The target was Peptidase E from Bacillales.

Target sequence: MESFVLEKDILYVGGGNTKNLLALWKEWGLDSILRKAWEEGVILAGLSAGAICWFEQGVTDSYGDGLEPINCLGFLKGSNCPHYDGETERRPAYHKLMETNKLHSGIALDDGVAIHYKEKEIHKIVSSRPNAKAYSVSLEKGITERELHAEYLGSE

Starting antibody Fv, numbered sequentially along each chain: VH: QVQLVQSGAEVKKPGASVKVSCKASGYTITFDIINWVRQAPGQGLEWMGWIYAFNGLTNYAQKVQGRVTMTADTSTSTAYMDLRSLRSDDTAVYYCARLLFYEEGKYKSVWGQGTTVTVSS VL: DIVMTQTPLSLSVTPGQPASISCKSSQSVLDLSGNNLLYWYLQKPGQPPQLLIYKASNRFSGVPDRFSGSGSGTDFTLKISRVEAEDVGIYYCMQSLGNLPTFGQGTKVEIK

A model of the two together, with the target as the first chain:
Amino acid sequence: MESFVLEKDILYVGGGNTKNLLALWKEWGLDSILRKAWEEGVILAGLSAGAICWFEQGVTDSYGDGLEPINCLGFLKGSNCPHYDGETERRPAYHKLMETNKLHSGIALDDGVAIHYKEKEIHKIVSSRPNAKAYSVSLEKGITERELHAEYLGSE
Amino acid sequence: QVQLVQSGAEVKKPGASVKVSCKASGYTITFDIINWVRQAPGQGLEWMGWIYAFNGLTNYAQKVQGRVTMTADTSTSTAYMDLRSLRSDDTAVYYCARLLFYEEGKYKSVWGQGTTVTVSS
Amino acid sequence: DIVMTQTPLSLSVTPGQPASISCKSSQSVLDLSGNNLLYWYLQKPGQPPQLLIYKASNRFSGVPDRFSGSGSGTDFTLKISRVEAEDVGIYYCMQSLGNLPTFGQGTKVEIK
């Protein structure tokens, strides 16, 4: 398993149940292998569950009861909330979980937005939808939300 | 236990404005999306818009775009819907609602009692 | 705007018999997270609407198990396995894709 993973240039993780995915990876030691691959320059990418898994925390419906915090691999600092404009309750849930100290500050992404990190820093944000955005969301004396510019890649 | 309590009935003339209030009792509305839904006599439900009290972000139905303003005051836990240039076909019961939200491990839904607005000459 | 079409618009049911209400949307209400953003409400006479089913098939807290929702994409169904007197009222489907809710026309359910 380790040598197979380390030979790749890019590893892409699809959507699915975030809780099950992380539990399976930890049981088989894939979390350690993925960290080694990342440190050796393998590109780690993902969608939905496969995107939040790289952060310290994420917002998930993997527990079946609604939107809950989940601890992830912690390669990237902070939390991640995907589907920010997809469900009405996502944005308020992210704010409330953060305000009650159940989630770290982090990055929220509307559907169709992709974020590219180089090492641990945001390099570029792009979108497949003209009005989709990304946000830096932080807890200071209260919740602060700062829009991050996403470059629309489509034709008008 | 969250309740949404609306202001009382209003009678207005065509061309006037009405402002309906929606107060959350026992809780702050800071992280709430408050929807406004109206129902003309004998008719179905019509969504008018919502406001996110935290940042004042709004979204309005096309039919009322330009005539409606929704606001919120988090310090009083009160949302407002202001409808201008009233017409007789604005006669309706106006509801505020949290249509669906997630809190403390489960989904919830809360509606105000409704505010009757009558527009007649 | 996504148009929601309910059929039938009126339904007269013998007590204890099943009832079925159809809701069709003008476009898919399946979001990118895999949720069908479709909801069923009941408005009893003289009351505000109350939620019965969220996200197509999930019964809201306190809703009897004789109510069930099914469907995906554009075609949805609310079923009442045995209609009781307290089920009288107007049933609405609603979608919320893109944070732009729209309601169906309503289906009036009566006991005959």

All structures and binding effects here were predicted by computation, and none was measured experimentally.

## Round 1: CDR-H2 and CDR-L3

Heavy-chain N55->S + light-chain N99->Y ranked worse than the starting design, which remained the current lead. Light-chain N99 had hydrogen-bonded to the backbone and side chain of target T88, whereas tyrosine only grazed target D85 and T88. Heavy-chain N55 had little contact to lose, so the missing hydrogen bonds seemed the likelier cause.

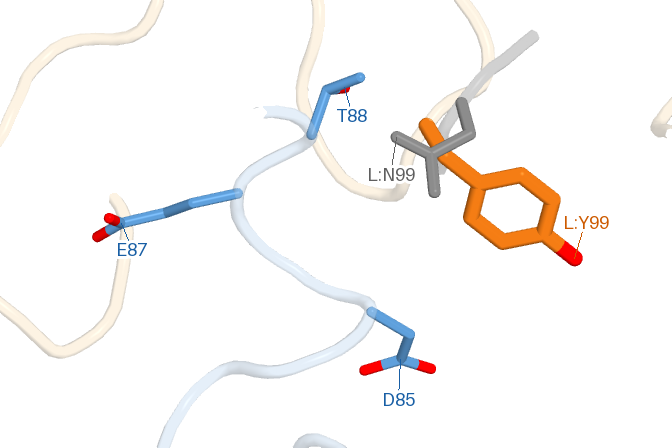
Light-chain N99->Y near target D85, E87 and T88, with the old side chain gray, the new one orange and target residues blue. The close-ups each come from a single predicted structure, whose polar contacts are dashed; the description keeps to bonds found in a majority of the models.

## Round 2: CDR-L1 and CDR-L2

Light-chain N35->M + K55->L was predicted to be deleterious. The asparagine had hydrogen-bonded to target E87, and the lysine had formed salt bridges with target E87 and E89. Methionine rested against target D61 instead, while leucine found no stable partner. Nonpolar side chains probably suited this acidic patch poorly.

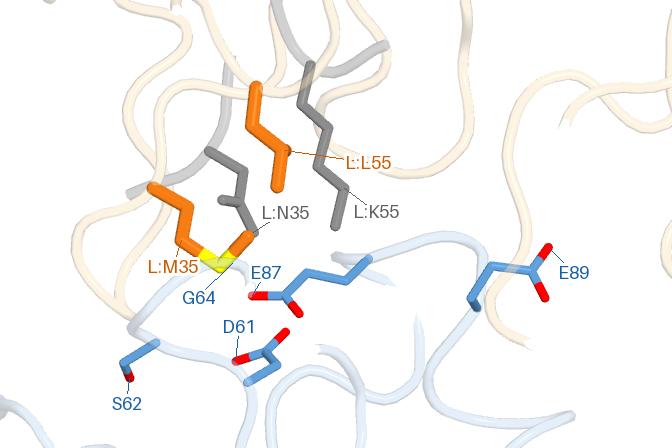
Light-chain N35->M + K55->L near target D61, E87 and E89.

## Round 3: CDR-H1 and CDR-H3

Heavy-chain I33->S + Y102->K was expected to reduce affinity sharply. The small serine gave up most of isoleucine's packing against target T88 and P92. Lysine kept tyrosine's hydrogen bond to the target D65 backbone and formed a salt bridge with target E68, but no longer packed against D65 or L67. The new charge pair apparently could not make up for the lost packing.

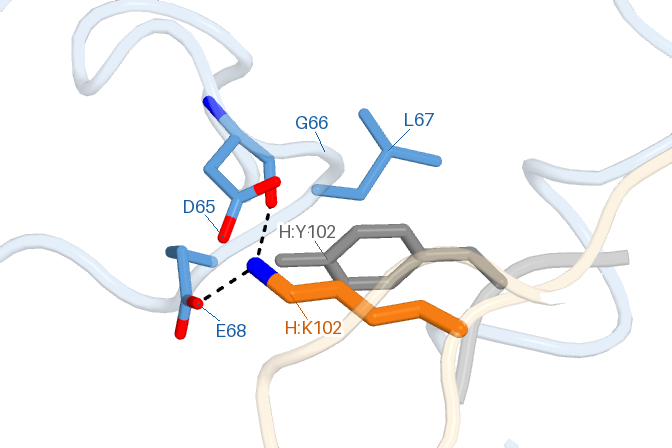
Heavy-chain Y102->K beside target D65 through E68.

## Round 4: CDR-H2 and CDR-L1

Heavy-chain Y52->W + light-chain S33->Y ranked far worse. In the current lead, heavy-chain Y52 lay against target P92 and H95 and hydrogen-bonded to the latter, while light-chain S33 touched target H83 and hydrogen-bonded to E87. The larger rings may have crowded these sites, but the variant could not be placed reliably enough to tell.

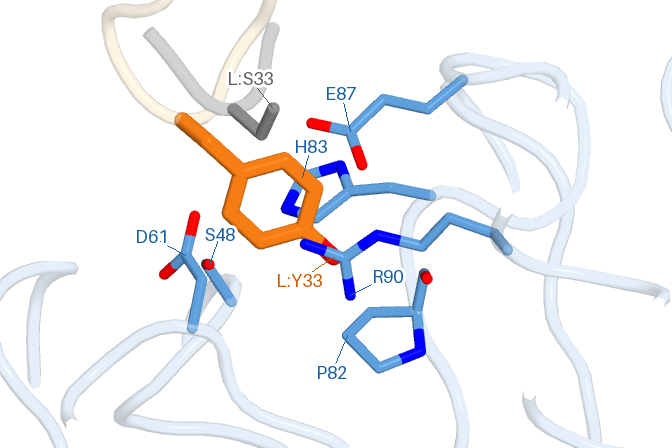
Light-chain S33->Y, overlaid on the earlier design's pose, near target H83, E87 and R90.

## Round 5: CDR-H2 and CDR-L1

Heavy-chain Y52->R + light-chain S33->I was computed to be strongly unfavorable. Again, no dependable binding geometry emerged. Arginine would have brought positive charge near target R91, and isoleucine lacked the hydroxyl that bonded to target E87, though both explanations were conjecture.

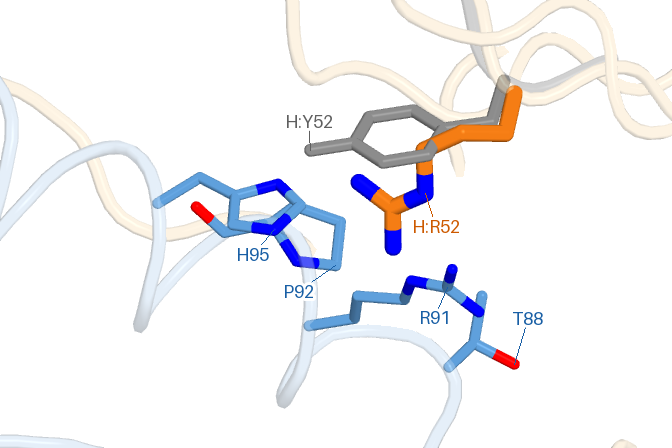
Heavy-chain Y52->R, overlaid on the earlier design's pose, near target R91, P92 and H95.

## Round 6: CDR-L1

Light-chain D31->K + L37->Q was expected to reduce affinity. Replacing the aspartate removed a like charge beside target E87, but lysine only brushed that glutamate and formed no salt bridge. Glutamine lost leucine's packing against the same residue, and light-chain N99 lost part of its hold on target T88. These losses may have outweighed any relief from repulsion.

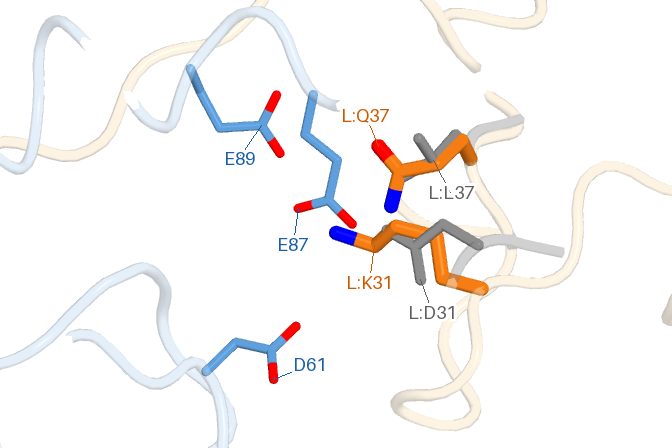
Light-chain D31->K + L37->Q near target D61, E87 and E89, with the old binder overlaid on the new pose.

## Round 7: CDR-H2 and CDR-H3

Heavy-chain Y52->Q + K106->Y was predicted to be highly deleterious. The antibody adopted a different pose, in which glutamine bonded to the backbone of target H149, replacing tyrosine's contacts with P92 and H95. Heavy-chain position 106 made little contact before or after, so suspicion fell mainly on the loss of heavy-chain Y52.

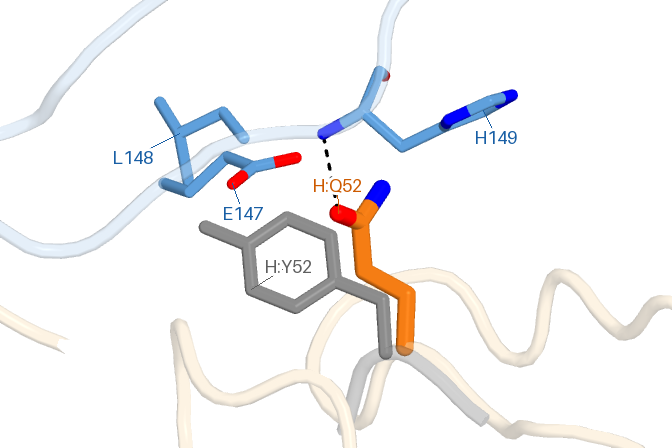
Heavy-chain Y52->Q near target E147, L148 and H149, with the old binder overlaid on the new pose.

## Round 8: CDR-H2 and CDR-L1

Heavy-chain N55->Y + light-chain D31->H was predicted to be neutral and was not kept. Tyrosine turned a marginal contact with target E145 into packing and hydrogen bonds. Histidine removed the negative charge near target E87, nestled against H83, G86 and E87, and hydrogen-bonded to D111. The contacts did not explain why these additions brought no gain.

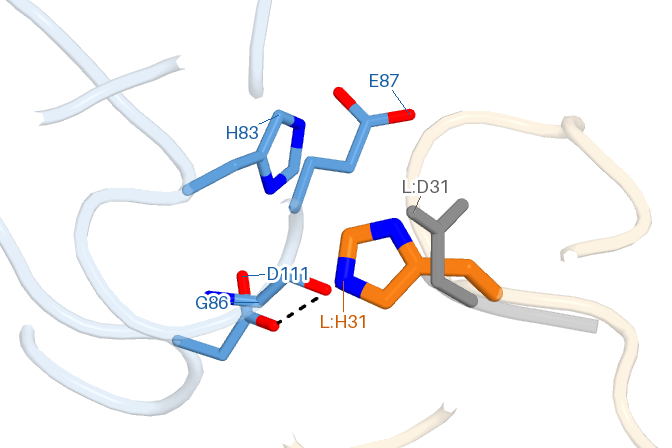
Light-chain D31->H among target H83, G86, E87 and D111.

## Round 9: CDR-H2 and CDR-L1

Heavy-chain F54->Y + light-chain D31->H was expected to enhance affinity, and the variant became the current lead. Histidine repeated its round 8 contacts. Phenylalanine had packed against target H95 and I143; tyrosine, with its added hydroxyl, kept the I143 contact and hydrogen-bonded to that residue's backbone.

Elsewhere, heavy-chain L57 met target R91 and light-chain G98 gained a backbone hydrogen bond with target G86, although some other packing was lost. Because histidine had also appeared in a neutral pair, the partner mutation seemed to matter, but neither was tested alone.

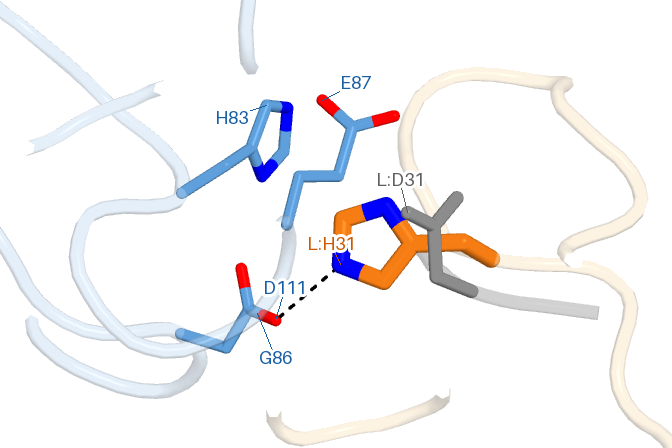
Light-chain D31->H with target H83, G86, E87 and D111.

## Round 10: CDR-H3 and CDR-L1

Heavy-chain Y102->I + light-chain N35->V ranked worse than the new lead. Isoleucine packed against target G66, L67, E89 and A93 but lost tyrosine's bond to the D65 backbone. Valine could not replace asparagine's hydrogen bonds to target D61 and E87. Despite new contacts elsewhere in CDR-H3, trading polar interactions for nonpolar surface appeared costly.

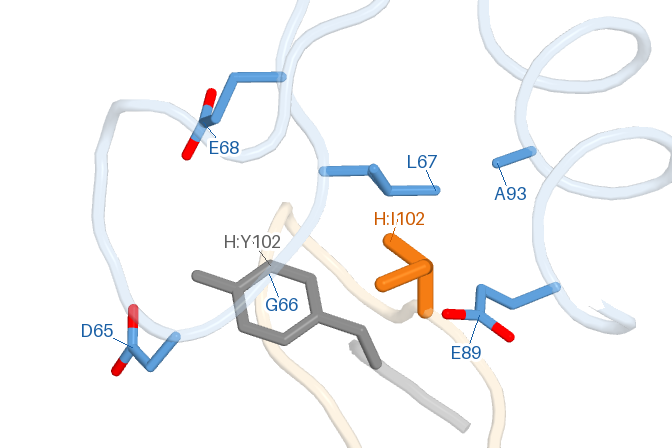
Heavy-chain Y102->I near target D65, G66, L67, E89 and A93.

## Round 11: CDR-H2 and the light-chain framework

Heavy-chain L57->W + light-chain Y54->H was computed to be unfavorable. Tryptophan lay against target R91 as leucine had, gaining no new partner, and histidine lost tyrosine's faint contact with target D65. The cost may have been indirect, since hydrogen bonds from heavy-chain Y102 to target D65 and from light-chain G98 to target G86 also disappeared.

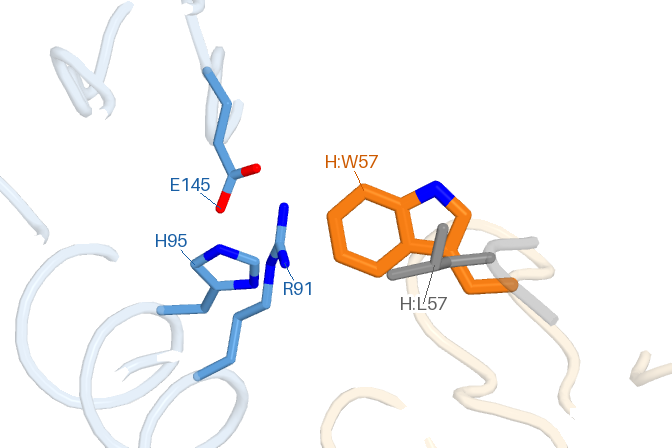
Heavy-chain L57->W near target R91, H95 and E145.

## Round 12: CDR-H2 and CDR-H3

Heavy-chain Y52->I + Y102->D was predicted to be deleterious. Isoleucine retained packing against target P92 but lost R91 and H95. Aspartate made no lasting contact, plausibly because target D65 and E68 repelled it. The pose shifted, and heavy-chain Y54 lost its hold on target I143.

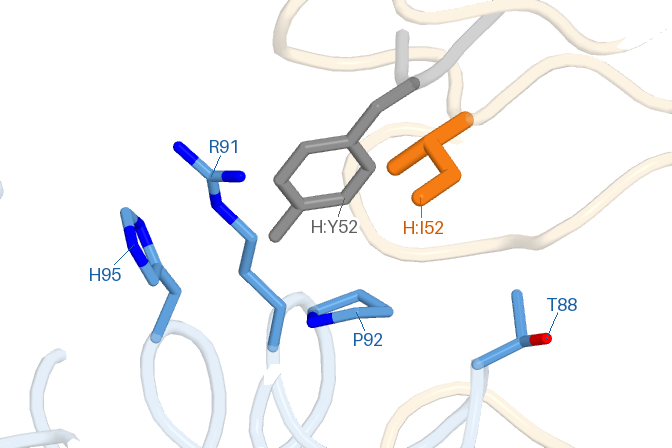
Heavy-chain Y52->I near target T88, R91, P92 and H95.

## Round 13: CDR-H3 and CDR-L3

Heavy-chain Y107->S + light-chain G98->P ranked about level with the current lead, which stayed in place. Serine hydrogen-bonded to target D65, where tyrosine had packed against D65 and bonded to the G66 backbone. Proline lost glycine's backbone bond with target G86, while light-chain N99 gained a bond to the target D85 backbone. The gains and losses may have cancelled.

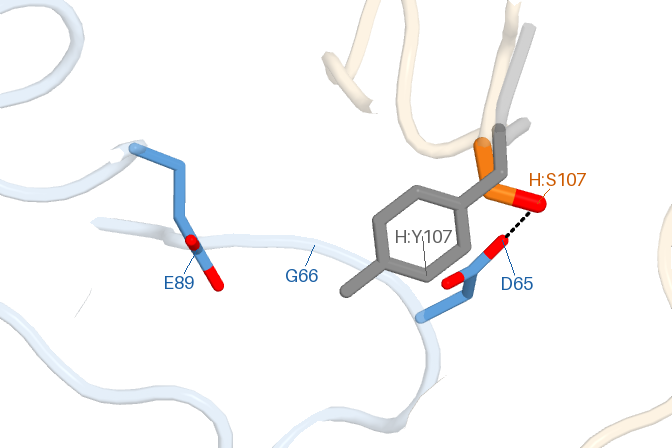
Heavy-chain Y107->S near target D65, G66 and E89.

## Round 14: CDR-H2 and CDR-H3

Heavy-chain Y52->F + Y102->K was expected to reduce affinity greatly, and gave no trustworthy pose. Phenylalanine lacked the hydroxyl for tyrosine's hydrogen bond to target H95. However, the same lysine had featured in round 3's large drop, so the hydroxyl alone could not be blamed.

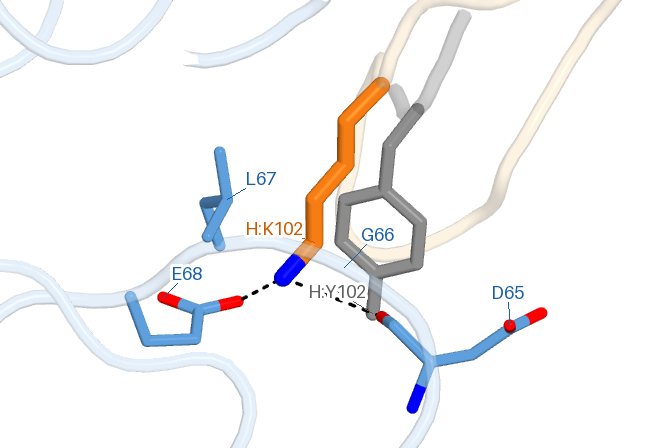
Heavy-chain Y102->K with target D65, G66, L67 and E68.

## Round 15: CDR-L3

Light-chain G98->H + N99->G was predicted to be beneficial, and both mutations were kept. Histidine preserved the backbone bond with target G86, added packing against D85 and G86, and hydrogen-bonded to D111. Light-chain H31 also gained packing against target D111. The new glycine gave up asparagine's bonds to target T88, as tyrosine had in round 1. Here the histidine may have compensated, or glycine's flexibility may have helped the loop settle.

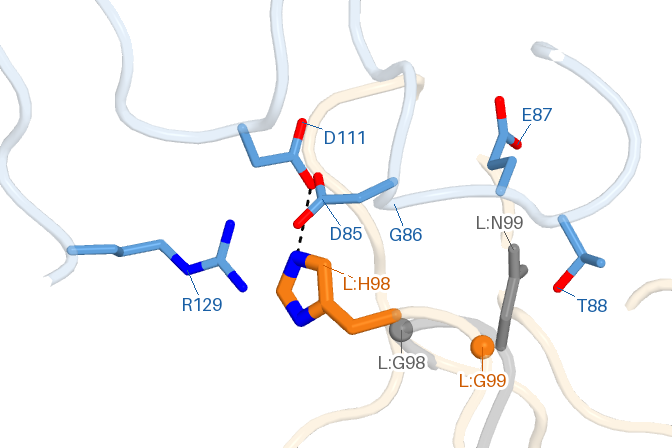
Light-chain G98->H + N99->G near target D85, G86, T88 and D111.

## The final design and what the predictions favored

The best design came from round 15 and ranked far better than the start. It carried heavy-chain F54->Y + light-chain D31->H + G98->H + N99->G.

Final sequence: VH: QVQLVQSGAEVKKPGASVKVSCKASGYTITFDIINWVRQAPGQGLEWMGWIYAYNGLTNYAQKVQGRVTMTADTSTSTAYMDLRSLRSDDTAVYYCARLLFYEEGKYKSVWGQGTTVTVSS VL: DIVMTQTPLSLSVTPGQPASISCKSSQSVLHLSGNNLLYWYLQKPGQPPQLLIYKASNRFSGVPDRFSGSGSGTDFTLKISRVEAEDVGIYYCMQSLHGLPTFGQGTKVEIK

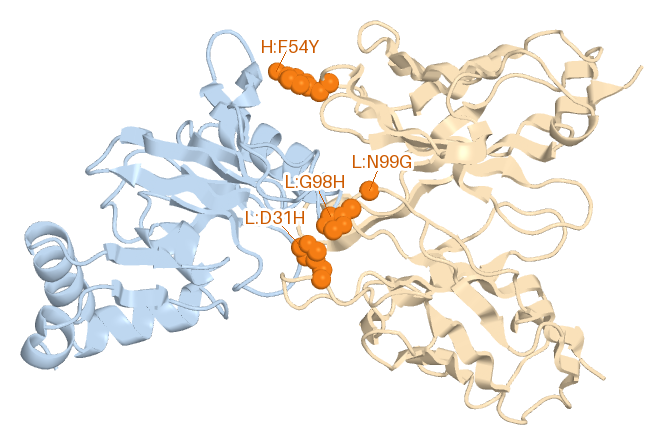
The final complex, with the target pale blue, the binder pale orange and side chains that differ from the start as orange spheres.

On the heavy chain, the predictions favored tyrosines that both packed and hydrogen-bonded: Y52 at the target helix around P92 and H95, Y54 at target I143, and Y102 at the target D65 loop. Hydrophobic heavy-chain F31, I33 and L57 supplied further packing along the helix. Every pair that replaced heavy-chain Y52 or Y102 ranked worse, whereas serine at heavy-chain 107 was tolerated in its one pairing.

On the light chain, the predictions favored polar partners for an acidic surface. Light-chain H31 and H98 bonded to target D111, light-chain S33 and N35 bonded to target E87, and light-chain K55 paired with target E89, while light-chain L37 added packing. The changes to avoid, all judged from paired mutations, were nonpolar replacements at light-chain 35 and 55, extra bulk at light-chain 33, and new charges introduced at the expense of existing packing.